# Fitting a nanobody to the helices of VP5

A helical surface that mixes greasy side chains with acids and bases poses a double problem. Covering the greasy parts sheds water favorably, but covering a charge is costly unless it gets a partner. The target here, VP5, offers such a surface, and the binder is a 116-residue nanobody with three binding loops, CDR1 to CDR3. Every structure and binding change below is a computer's prediction, not an observation.

Target sequence: MKNIYAIRDLKTNYGNPVCDINDDAAKRGFMMAVEYGQNELSKMPQDFELVKIGTFDEDTGEIVPCVMEIIITGFECLRLISREENSNAEK

Starting nanobody: EVKLVESGGGLVQPGGSLRLSCAASGSIFIILIMGWYRQTPGKQRDLVADIDSLGKPDYGDSVKGRFTISRDNTKNTVYLQMNSLKPEDTAVYYCYGFLAPRKRYWGQGTQVTVSS

Predicted structure:
Amino acid sequence: MKNIYAIRDLKTNYGNPVCDINDDAAKRGFMMAVEYGQNELSKMPQDFELVKIGTFDEDTGEIVPCVMEIIITGFECLRLISREENSNAEK
Amino acid sequence: EVKLVESGGGLVQPGGSLRLSCAASGSIFIILIMGWYRQTPGKQRDLVADIDSLGKPDYGDSVKGRFTISRDNTKNTVYLQMNSLKPEDTAVYYCYGFLAPRKRYWGQGTQVTVSS
């Protein structure tokens, strides 16, 4: 059983859904895309958020939608990145 | 080229209050995250508080309920109201601004001393 995530653009619509095993893995991927990407997400992260929209059963292929859940906002992501960079710069 | 200028530090008795200010110049854009770190000799800088451009604050555990961070986006300025000061709050307080990953700025630091 995996979760289905999408990146929601607050100015337009949802990006292509992707599966991941849990929220922490999806957050890490989102944060890496914000930090290292070369697209609108990395340039304007405040306009985006990571959302969970359903589940995927790997054994049956069934997709079950859920009430959309915000996993992390772009602002929350920027705050975490800034704190990590500040901690590393002191070493 | 962004420059952060701090003010408001000084000597205060335990239980007293200080208000720190940090103004950013040289940016035509709102700095997305602004905040304060503090450092005592021989230790790493610790997060005191930060605030995003929507005005949502967050605080280090040791200062919750005593310190209040705010900002004025029209001036690119962040403020730290420090109440009920304790000797352990004695440190150099550094303003910082975070515009993007790997694009952050530090102030020169201002000394806060809490002593009876």
């Amino acid at each position: 059983m995996k979760n289905i995530y999408a990146i929601r653009d607050l100015k337009t619509n949802y990006g292509n859904p992707v599966c991941d095993i849990n929220d922490d893995a999806a957050k890490r991927g989102f944060m890496m895309a914000v930090e290292y990407g070369q697209n609108e997400l990395s340039k304007m992260p405040q306009d985006f958020e990571l959302v969970k929209i359903g589940t995927f059963d790997e054994d049956t292929g069934e997709i079950v939608p859920c009430v959309m859940e915000i996993i992390i906002t772009g602002f929350e992501c920027l705050r975490l990145i800034s704190r990590e960079e500040n901690s590393n710069a002191e070493k | 080229e962004v420059k952060l200028v701090e003010s408001g530090g000084g000597l205060v008795q335990p239980g007293g209050s200080l208000r720190l200010s940090c103004a950013a110049s040289g940016s035509i854009f709102i700095i997305l995250i602004m905040g304060w770190y503090r450092q005592t000799p021989g230790k790493q800088r610790d997060l005191v508080a930060d605030i995003d451009s929507l005005g949502k604050p967050d605080y280090g555990d040791s200062v919750k309920g005593r310190f209040t961070i705010s900002r004025d986006n029209t001036k690119n300025t962040v403020y730290l109201q420090m109440n009920s000061l304790k000797p352990e709050d004695t440190a150099v307080y550094y303003c910082y601004g975070f515009l993007a990953p790997r694009k952050r700025y530090w102030g020169q630091g201002t000394q806060v001393t809490v002593s009876s």

Residues are numbered sequentially along each chain, not by an antibody scheme. Every edit is to the binder, and each candidate is built on and compared with the incumbent, the best design so far. The first incumbent is the starting nanobody, which the model cannot place on VP5 with confidence.

Candidate 1. Does Leu54→Tyr, in CDR2, tighten or loosen the nanobody's grip on VP5? Result: it loosens it, the model predicts. A branched hydrocarbon gives way to a larger ring with a hydroxyl. Neither version settles into a trustworthy pose, so no particular contact can be blamed.

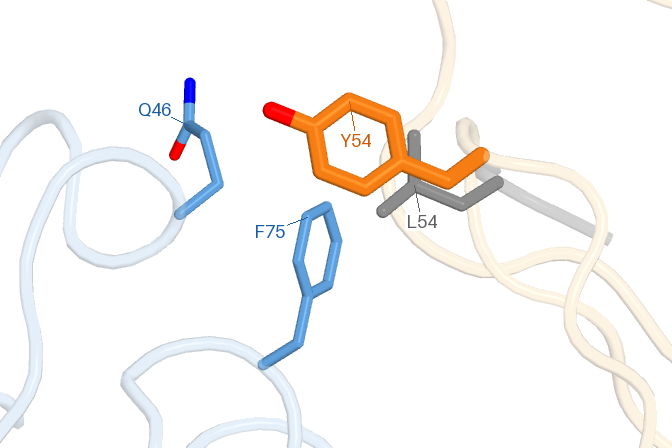
Leu54→Tyr beside target Gln46 and Phe75, with the old side chain gray, the new one orange and target residues blue. Dashes in these pictures mark polar contacts in a single prediction; the text counts only contacts that most of the models share.

Candidate 2. Is a design with Leu54→Phe in CDR2, plus Pro101→Gly and Arg102→Gly in CDR3, at least as good as the incumbent? Result: no, it is predicted to fall short. Two glycines may make CDR3 floppier and costlier to order, but the pose remains uncertain and the three edits cannot be separated.

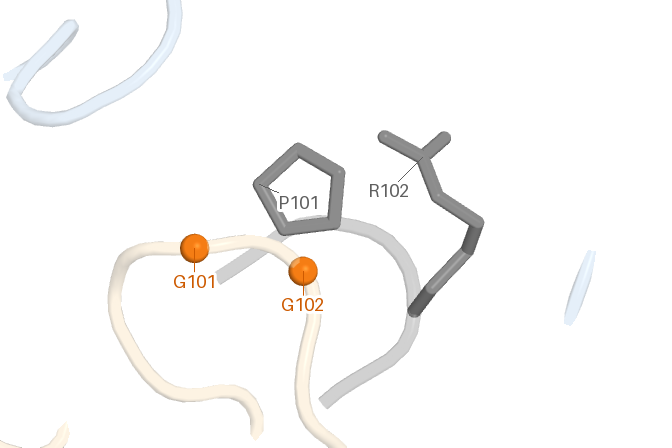
Pro101→Gly and Arg102→Gly, with the old binder laid onto the new pose and no target residue near enough to draw.

Candidate 3. What does Ile33→Val, in CDR1, do to binding? Result: it impairs predicted binding. Valine keeps isoleucine's branching but has one carbon fewer. That could mean less hydrophobic surface to bury, although there is no dependable pose to check.

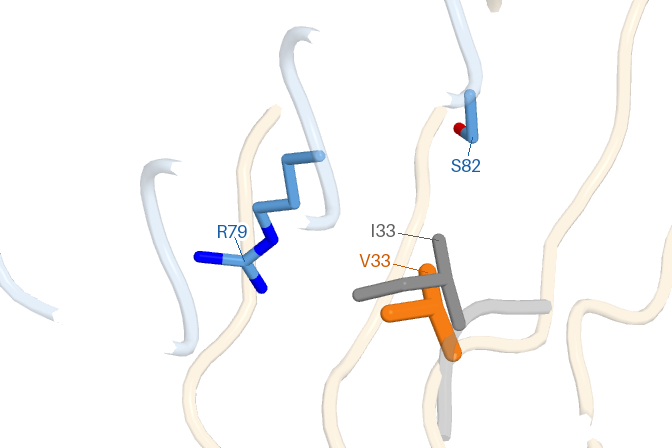
Ile33→Val with target Arg79 and Ser82.

Candidate 4. Does Asp58→His, in CDR2, make a better binder than the incumbent? Result: no, a poorer one in the model. A negative charge is replaced by a mostly neutral ring, and the binder's placement stays unresolved.

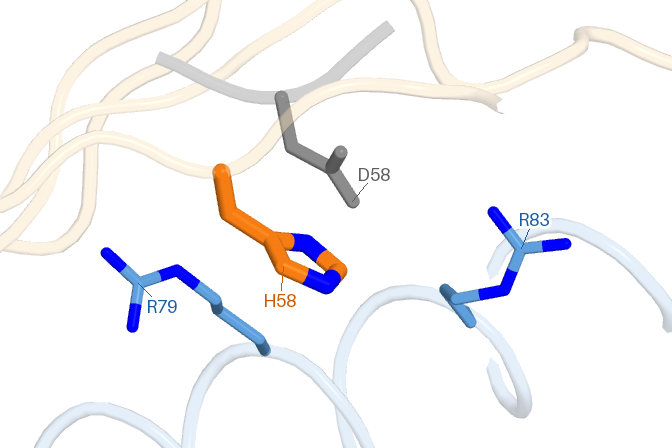
Asp58→His with target Arg79 and Arg83.

Candidate 5. Does binding rise or fall with Ile33→Tyr, Asp52→Gln and Phe98→Tyr, one in each loop? Result: it most likely falls, by the prediction. The set adds two phenol groups and removes an acid. With no reliable geometry, the cause is open.

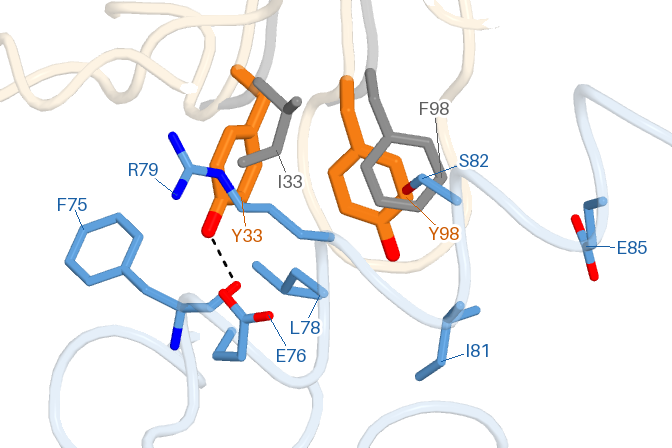
Phe98→Tyr and Ile33→Tyr among target Phe75, Leu78, Arg79, Ser82 and their neighbors.

Candidate 6. Does Asp58→Leu, in CDR2, meet the incumbent's standard? Result: no, its computed binding is weaker. Again no clear pose emerges. Histidine and leucine are very different replacements, so their shared outcome suggests that aspartate's charge is useful here.

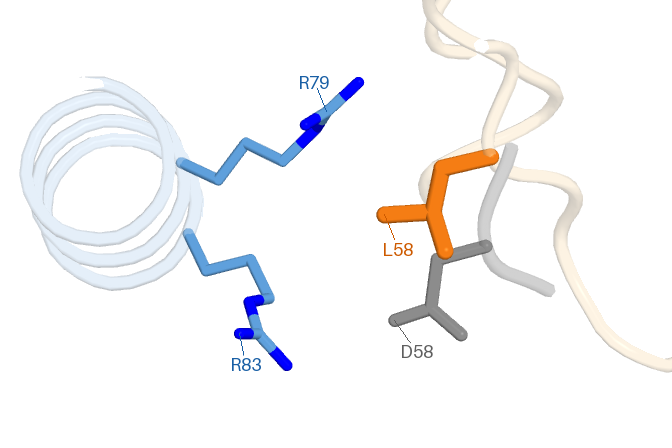
Asp58→Leu with target Arg79 and Arg83.

Candidate 7. How does Arg102→Asn, in CDR3, affect binding? Result: the predicted effect is about nil, and the incumbent stays. The short, neutral asparagine makes no consistent contact with the target, and the long, positive arginine has no established placement to compare it with.

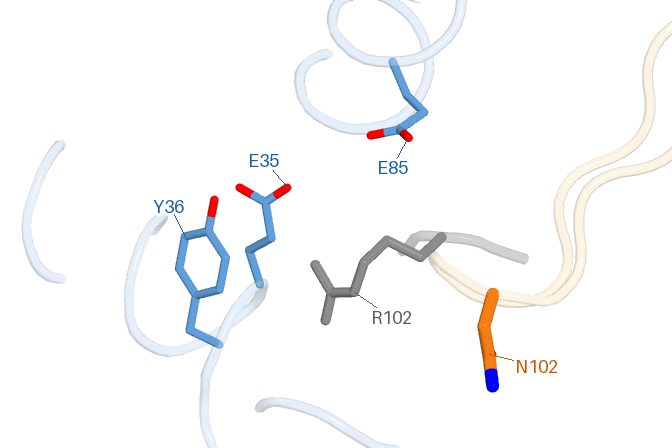
Arg102→Asn with target Glu35, Tyr36 and Glu85.

Candidate 8. Is Asp52→Glu, in CDR2, an advance on the incumbent? Result: no, the two are predicted to be on par, and the edit is not kept. The side chain grows by one carbon and retains its charge, which may be why little changes. The pose is still in doubt.

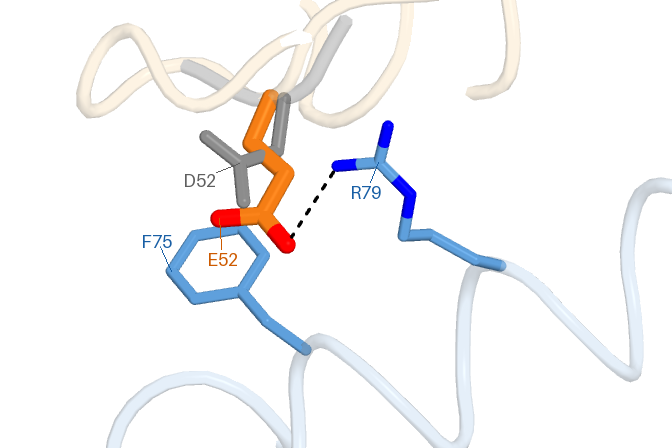
Asp52→Glu with target Phe75 and Arg79.

Candidate 9. Is binding stronger or weaker with Pro57→Tyr, in CDR2? Result: weaker, according to the model. Proline restricts the backbone, so replacing it may loosen the loop, but neither design docks clearly enough to tell.

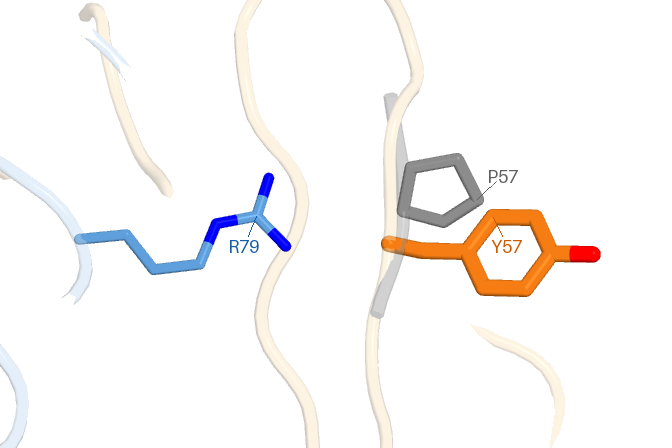
Pro57→Tyr with target Arg79.

Candidate 10. Does Ser53→Asn, in CDR2, at least match the incumbent? Result: no, it is expected to bind less well. A small hydroxyl becomes a bulkier amide. Room may be limited here, though an uncertain pose cannot confirm it.

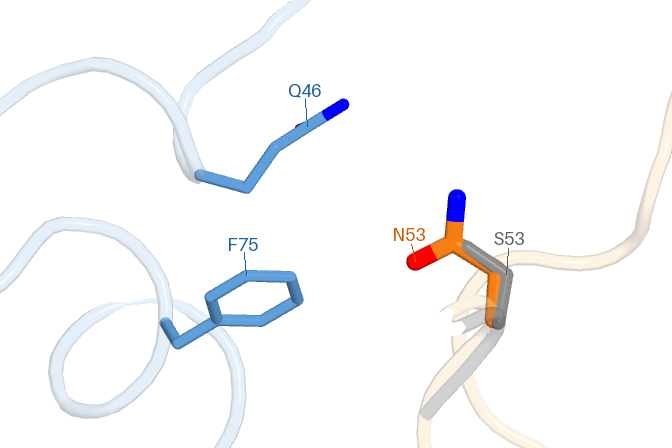
Ser53→Asn near target Gln46 and Phe75, with the old binder laid onto the new pose.

Candidate 11. What is the effect of Ile33→Leu in CDR1 with Tyr96→Phe and Arg104→Phe in CDR3? Result: modelled binding suffers. Together they reshape a hydrophobic side chain and remove a hydroxyl and a charge. This greasier binder is no easier to place, and no single edit can be faulted.

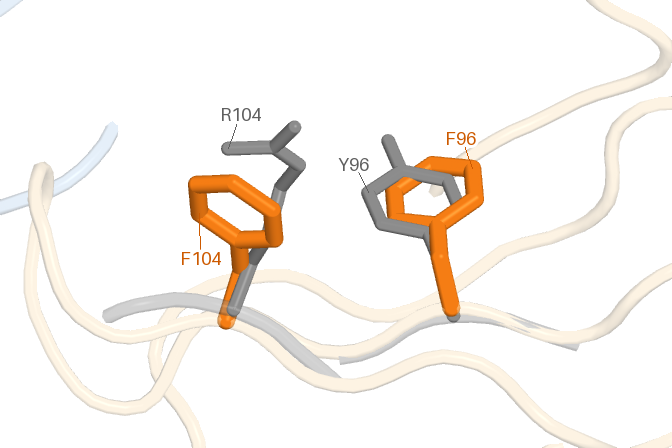
Arg104→Phe and Tyr96→Phe, with the old binder laid onto the new pose and no target residue within drawing range.

Candidate 12. Does Phe98→Val, in CDR3, outdo the incumbent? Result: yes, it is the better predicted binder and becomes the incumbent. A credible pose now appears, with Val98 just grazing target Leu78 and Ser82. So light a touch is unlikely to supply the gain itself. More plausibly, an aromatic ring here keeps the binder from seating against the helix.

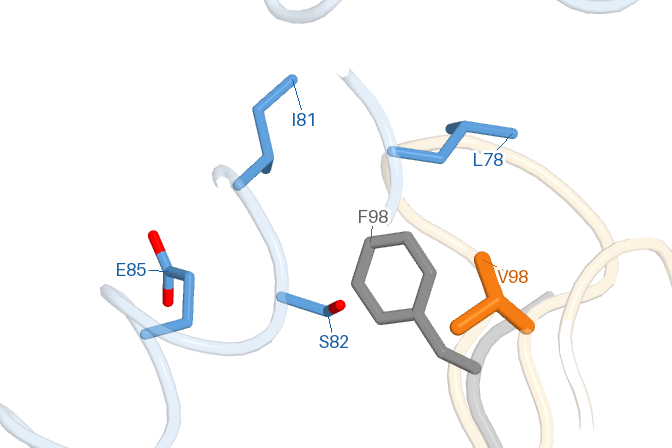
Phe98→Val with target Leu78, Ile81, Ser82 and Glu85.

Candidate 13. Do Leu32→Arg in CDR1, Pro57→Glu in CDR2 and Tyr96→Arg in CDR3 help or hurt? Result: they hurt predicted binding. Arg32 lies against target Gln46, Phe75 and Leu78 as leucine does, and position 57 still only brushes target Arg79. Where Tyr96 rests on target Ser82 and Asn86, Arg96 hydrogen-bonds to Ser82 and forms a salt bridge with Glu85. Other contacts come and go, with binder Tyr37 losing its hydrogen bond to target Asn86. The contacts do not settle the cause, but a charge at position 32, beside two hydrophobic residues, may be costly.

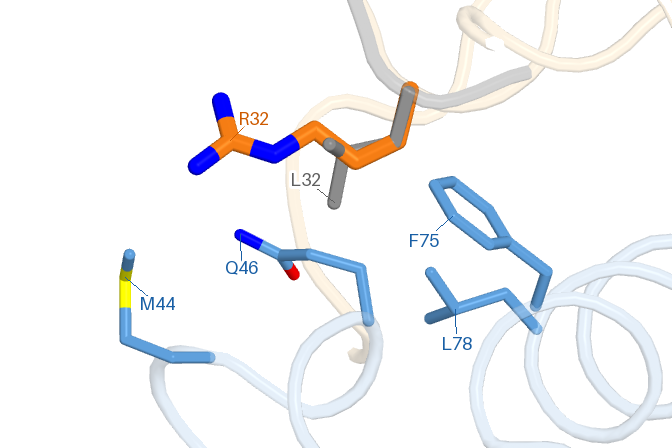
Leu32→Arg with target Met44, Gln46, Phe75 and Leu78.

Candidate 14. Does the combination of Ile33→Glu in CDR1 with Asp52→Arg and Lys56→Ser in CDR2 clear the incumbent's bar? Result: no, the prediction puts it far below. In the incumbent, all three positions engage target Arg79: Ile33 by packing, Asp52 by a salt bridge and Lys56 by a backbone hydrogen bond. Asp52 also touches target Phe75. After the edits, the model can no longer place the binder. Putting one arginine opposite another is a plausible culprit, though that edit is not isolated.

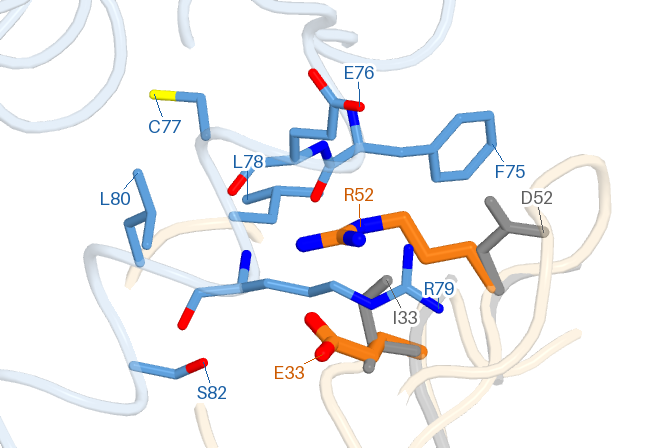
Asp52→Arg and Ile33→Glu near target Phe75, Leu78 and Arg79, with the variant laid onto the earlier design's pose.

Candidate 15. What does Leu54→Ala, in CDR2, mean for binding? Result: essentially no computed change, so the incumbent stands. Leucine sits against target Phe75, whereas alanine hardly reaches it, and binder Arg104 loses its salt bridge to target Glu85. Bulk at position 54 appears dispensable, consistent with the aromatic versions bringing no benefit.

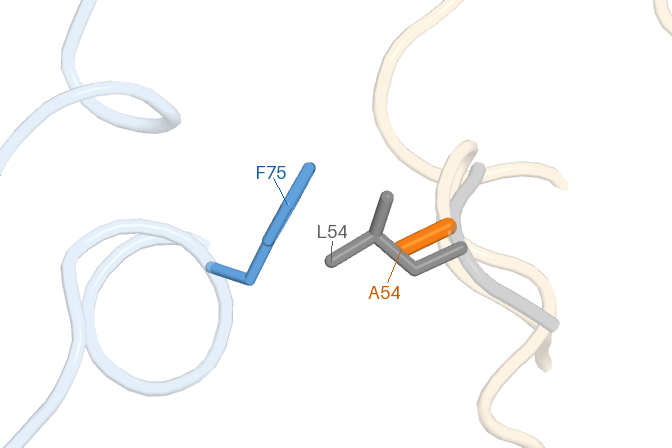
Leu54→Ala with target Phe75.

Candidate 16. Is the Leu32→Pro version, edited in CDR1, the stronger binder? Result: yes, the model prefers it, and it takes over as incumbent. Proline keeps leucine's contacts with target Gln46, Phe75 and Leu78. Binder Ile33 and Val98 now pack against target Leu78, and binder Tyr96 gains a hydrogen bond to target Asn86 while binder Tyr37 loses its packing there. A compact, rigid, nonpolar residue may let its neighbors draw closer to the helix.

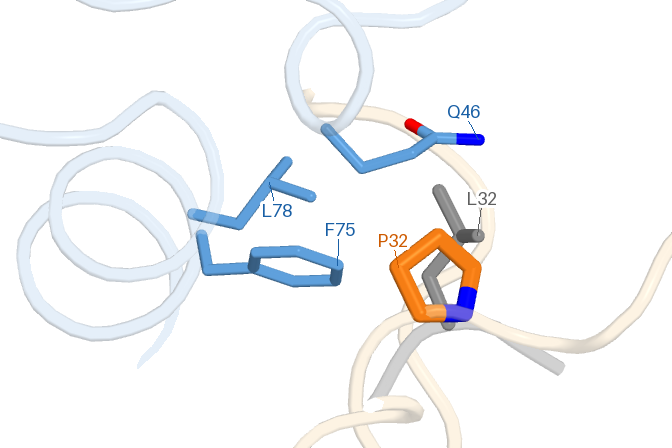
Leu32→Pro with target Gln46, Phe75 and Leu78.

Candidate 17. Does binding gain or lose from Leu54→Ala and Lys56→Gly in CDR2 plus Arg104→Gln in CDR3? Result: it gains, the model predicts, and all three are carried forward. Ala54 still meets target Phe75, and Gly56 keeps the hydrogen bond to target Arg79, which needs only backbone. Arg104 leans on target Ser82 and Glu85, while Gln104 keeps the Ser82 contact and hydrogen-bonds to Glu85 and Asn86. Binder Arg102 gains contacts with target Glu35, Tyr36 and Glu85, as binder Tyr96 gives up its hold on target Ser82 and Asn86. Better polar pairing, or less positive charge near target Arg79, could explain the gain, but the credit belongs to the set.

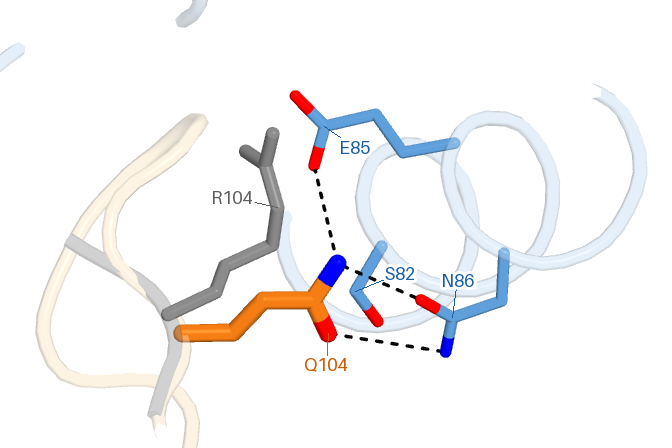
Arg104→Gln with target Ser82, Glu85 and Asn86.

Candidate 18. Does Pro101→Leu, in CDR3, equal or beat the incumbent? Result: no, it is predicted to fall short. Proline nestles against target Val34, Glu35, Pro45 and Leu78. Leucine retains Val34 and Leu78 and reaches Ile81, but lets go of the other two. Binder Val98 also loses its packing on target Leu78, and binder Arg102 its hydrogen bond to target Tyr36. Proline probably holds the loop in a shape that serves its neighbors.

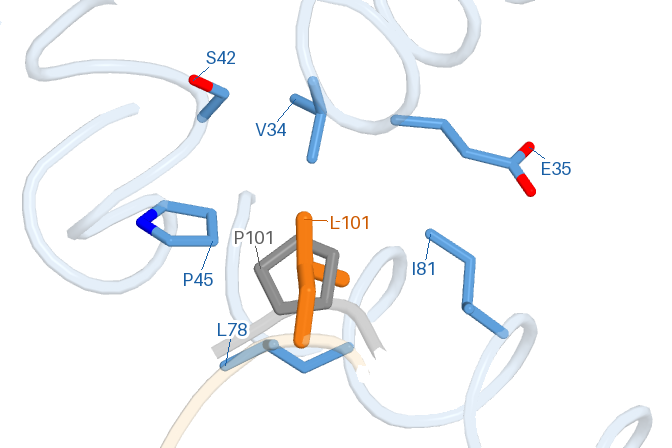
Pro101→Leu with target Val34, Glu35, Ser42, Pro45, Leu78 and Ile81.

Candidate 19. How does Ser53→Thr, in CDR2, change binding? Result: it greatly impairs predicted binding. Serine lies against target Phe75, but threonine only skims it, and binder Ala54 loses its packing on that ring. A new hydrogen bond from binder Gln104 to the backbone of target Ser82 does not compensate. Given the earlier asparagine result, the likely reading is that even one extra methyl crowds this turn.

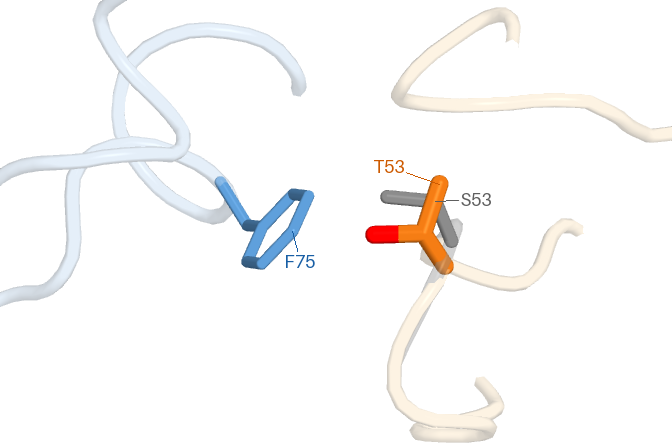
Ser53→Thr with target Phe75.

The best design overall is candidate 17, carrying Leu32→Pro, Leu54→Ala, Lys56→Gly, Phe98→Val and Arg104→Gln. Its predicted binding is far better than the starting nanobody's, though the modelled interface is only moderately certain.

Final nanobody: EVKLVESGGGLVQPGGSLRLSCAASGSIFIIPIMGWYRQTPGKQRDLVADIDSAGGPDYGDSVKGRFTISRDNTKNTVYLQMNSLKPEDTAVYYCYGVLAPRKQYWGQGTQVTVSS

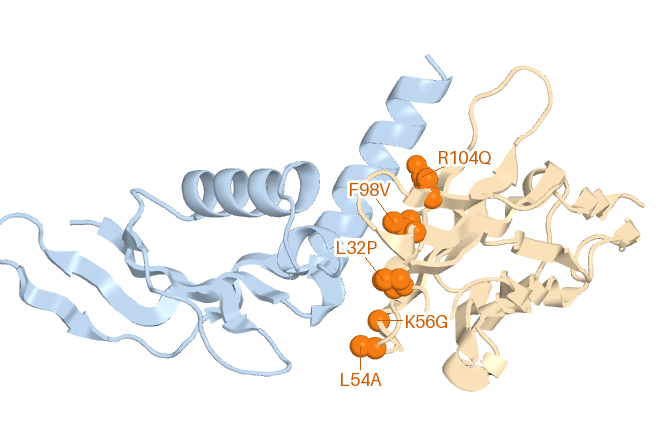
The final complex, with VP5 pale blue, the binder pale orange and side chains that differ from the start as orange spheres.

What does VP5 want from a binder? Over target Phe75 and Leu78, the predictions favor compact side chains: the binder's nonpolar Pro32, Ile33, Val98 and Pro101, plus a small serine at 53. Alanine is enough at binder position 54.

Opposite target Arg79 and Arg83, they favor acids. Binder Asp50 forms salt bridges with both, Asp52 with Arg79 and Asp58 with Arg83, while the backbone of Gly56 adds a hydrogen bond to Arg79.

Around the target's acids and amides, the favored design offers hydrogen-bond donors. Binder Arg102 pairs with target Glu35 and Tyr36, although it is never edited in this final setting, and binder Gln104 bonds to target Glu85 and Asn86. The framework helps too, with binder Tyr37 and Trp106 on target Asn86, Leu47 on target Arg83, and Gln44 and Arg45 on target Glu90.

The predictions argue against aromatic rings at binder positions 54 and 98, enlarging Ser53, shortening Ile33, and giving up Asp58 or Pro101. More tentatively, because those edits come in groups, they also disfavor arginine at binder positions 32 and 52.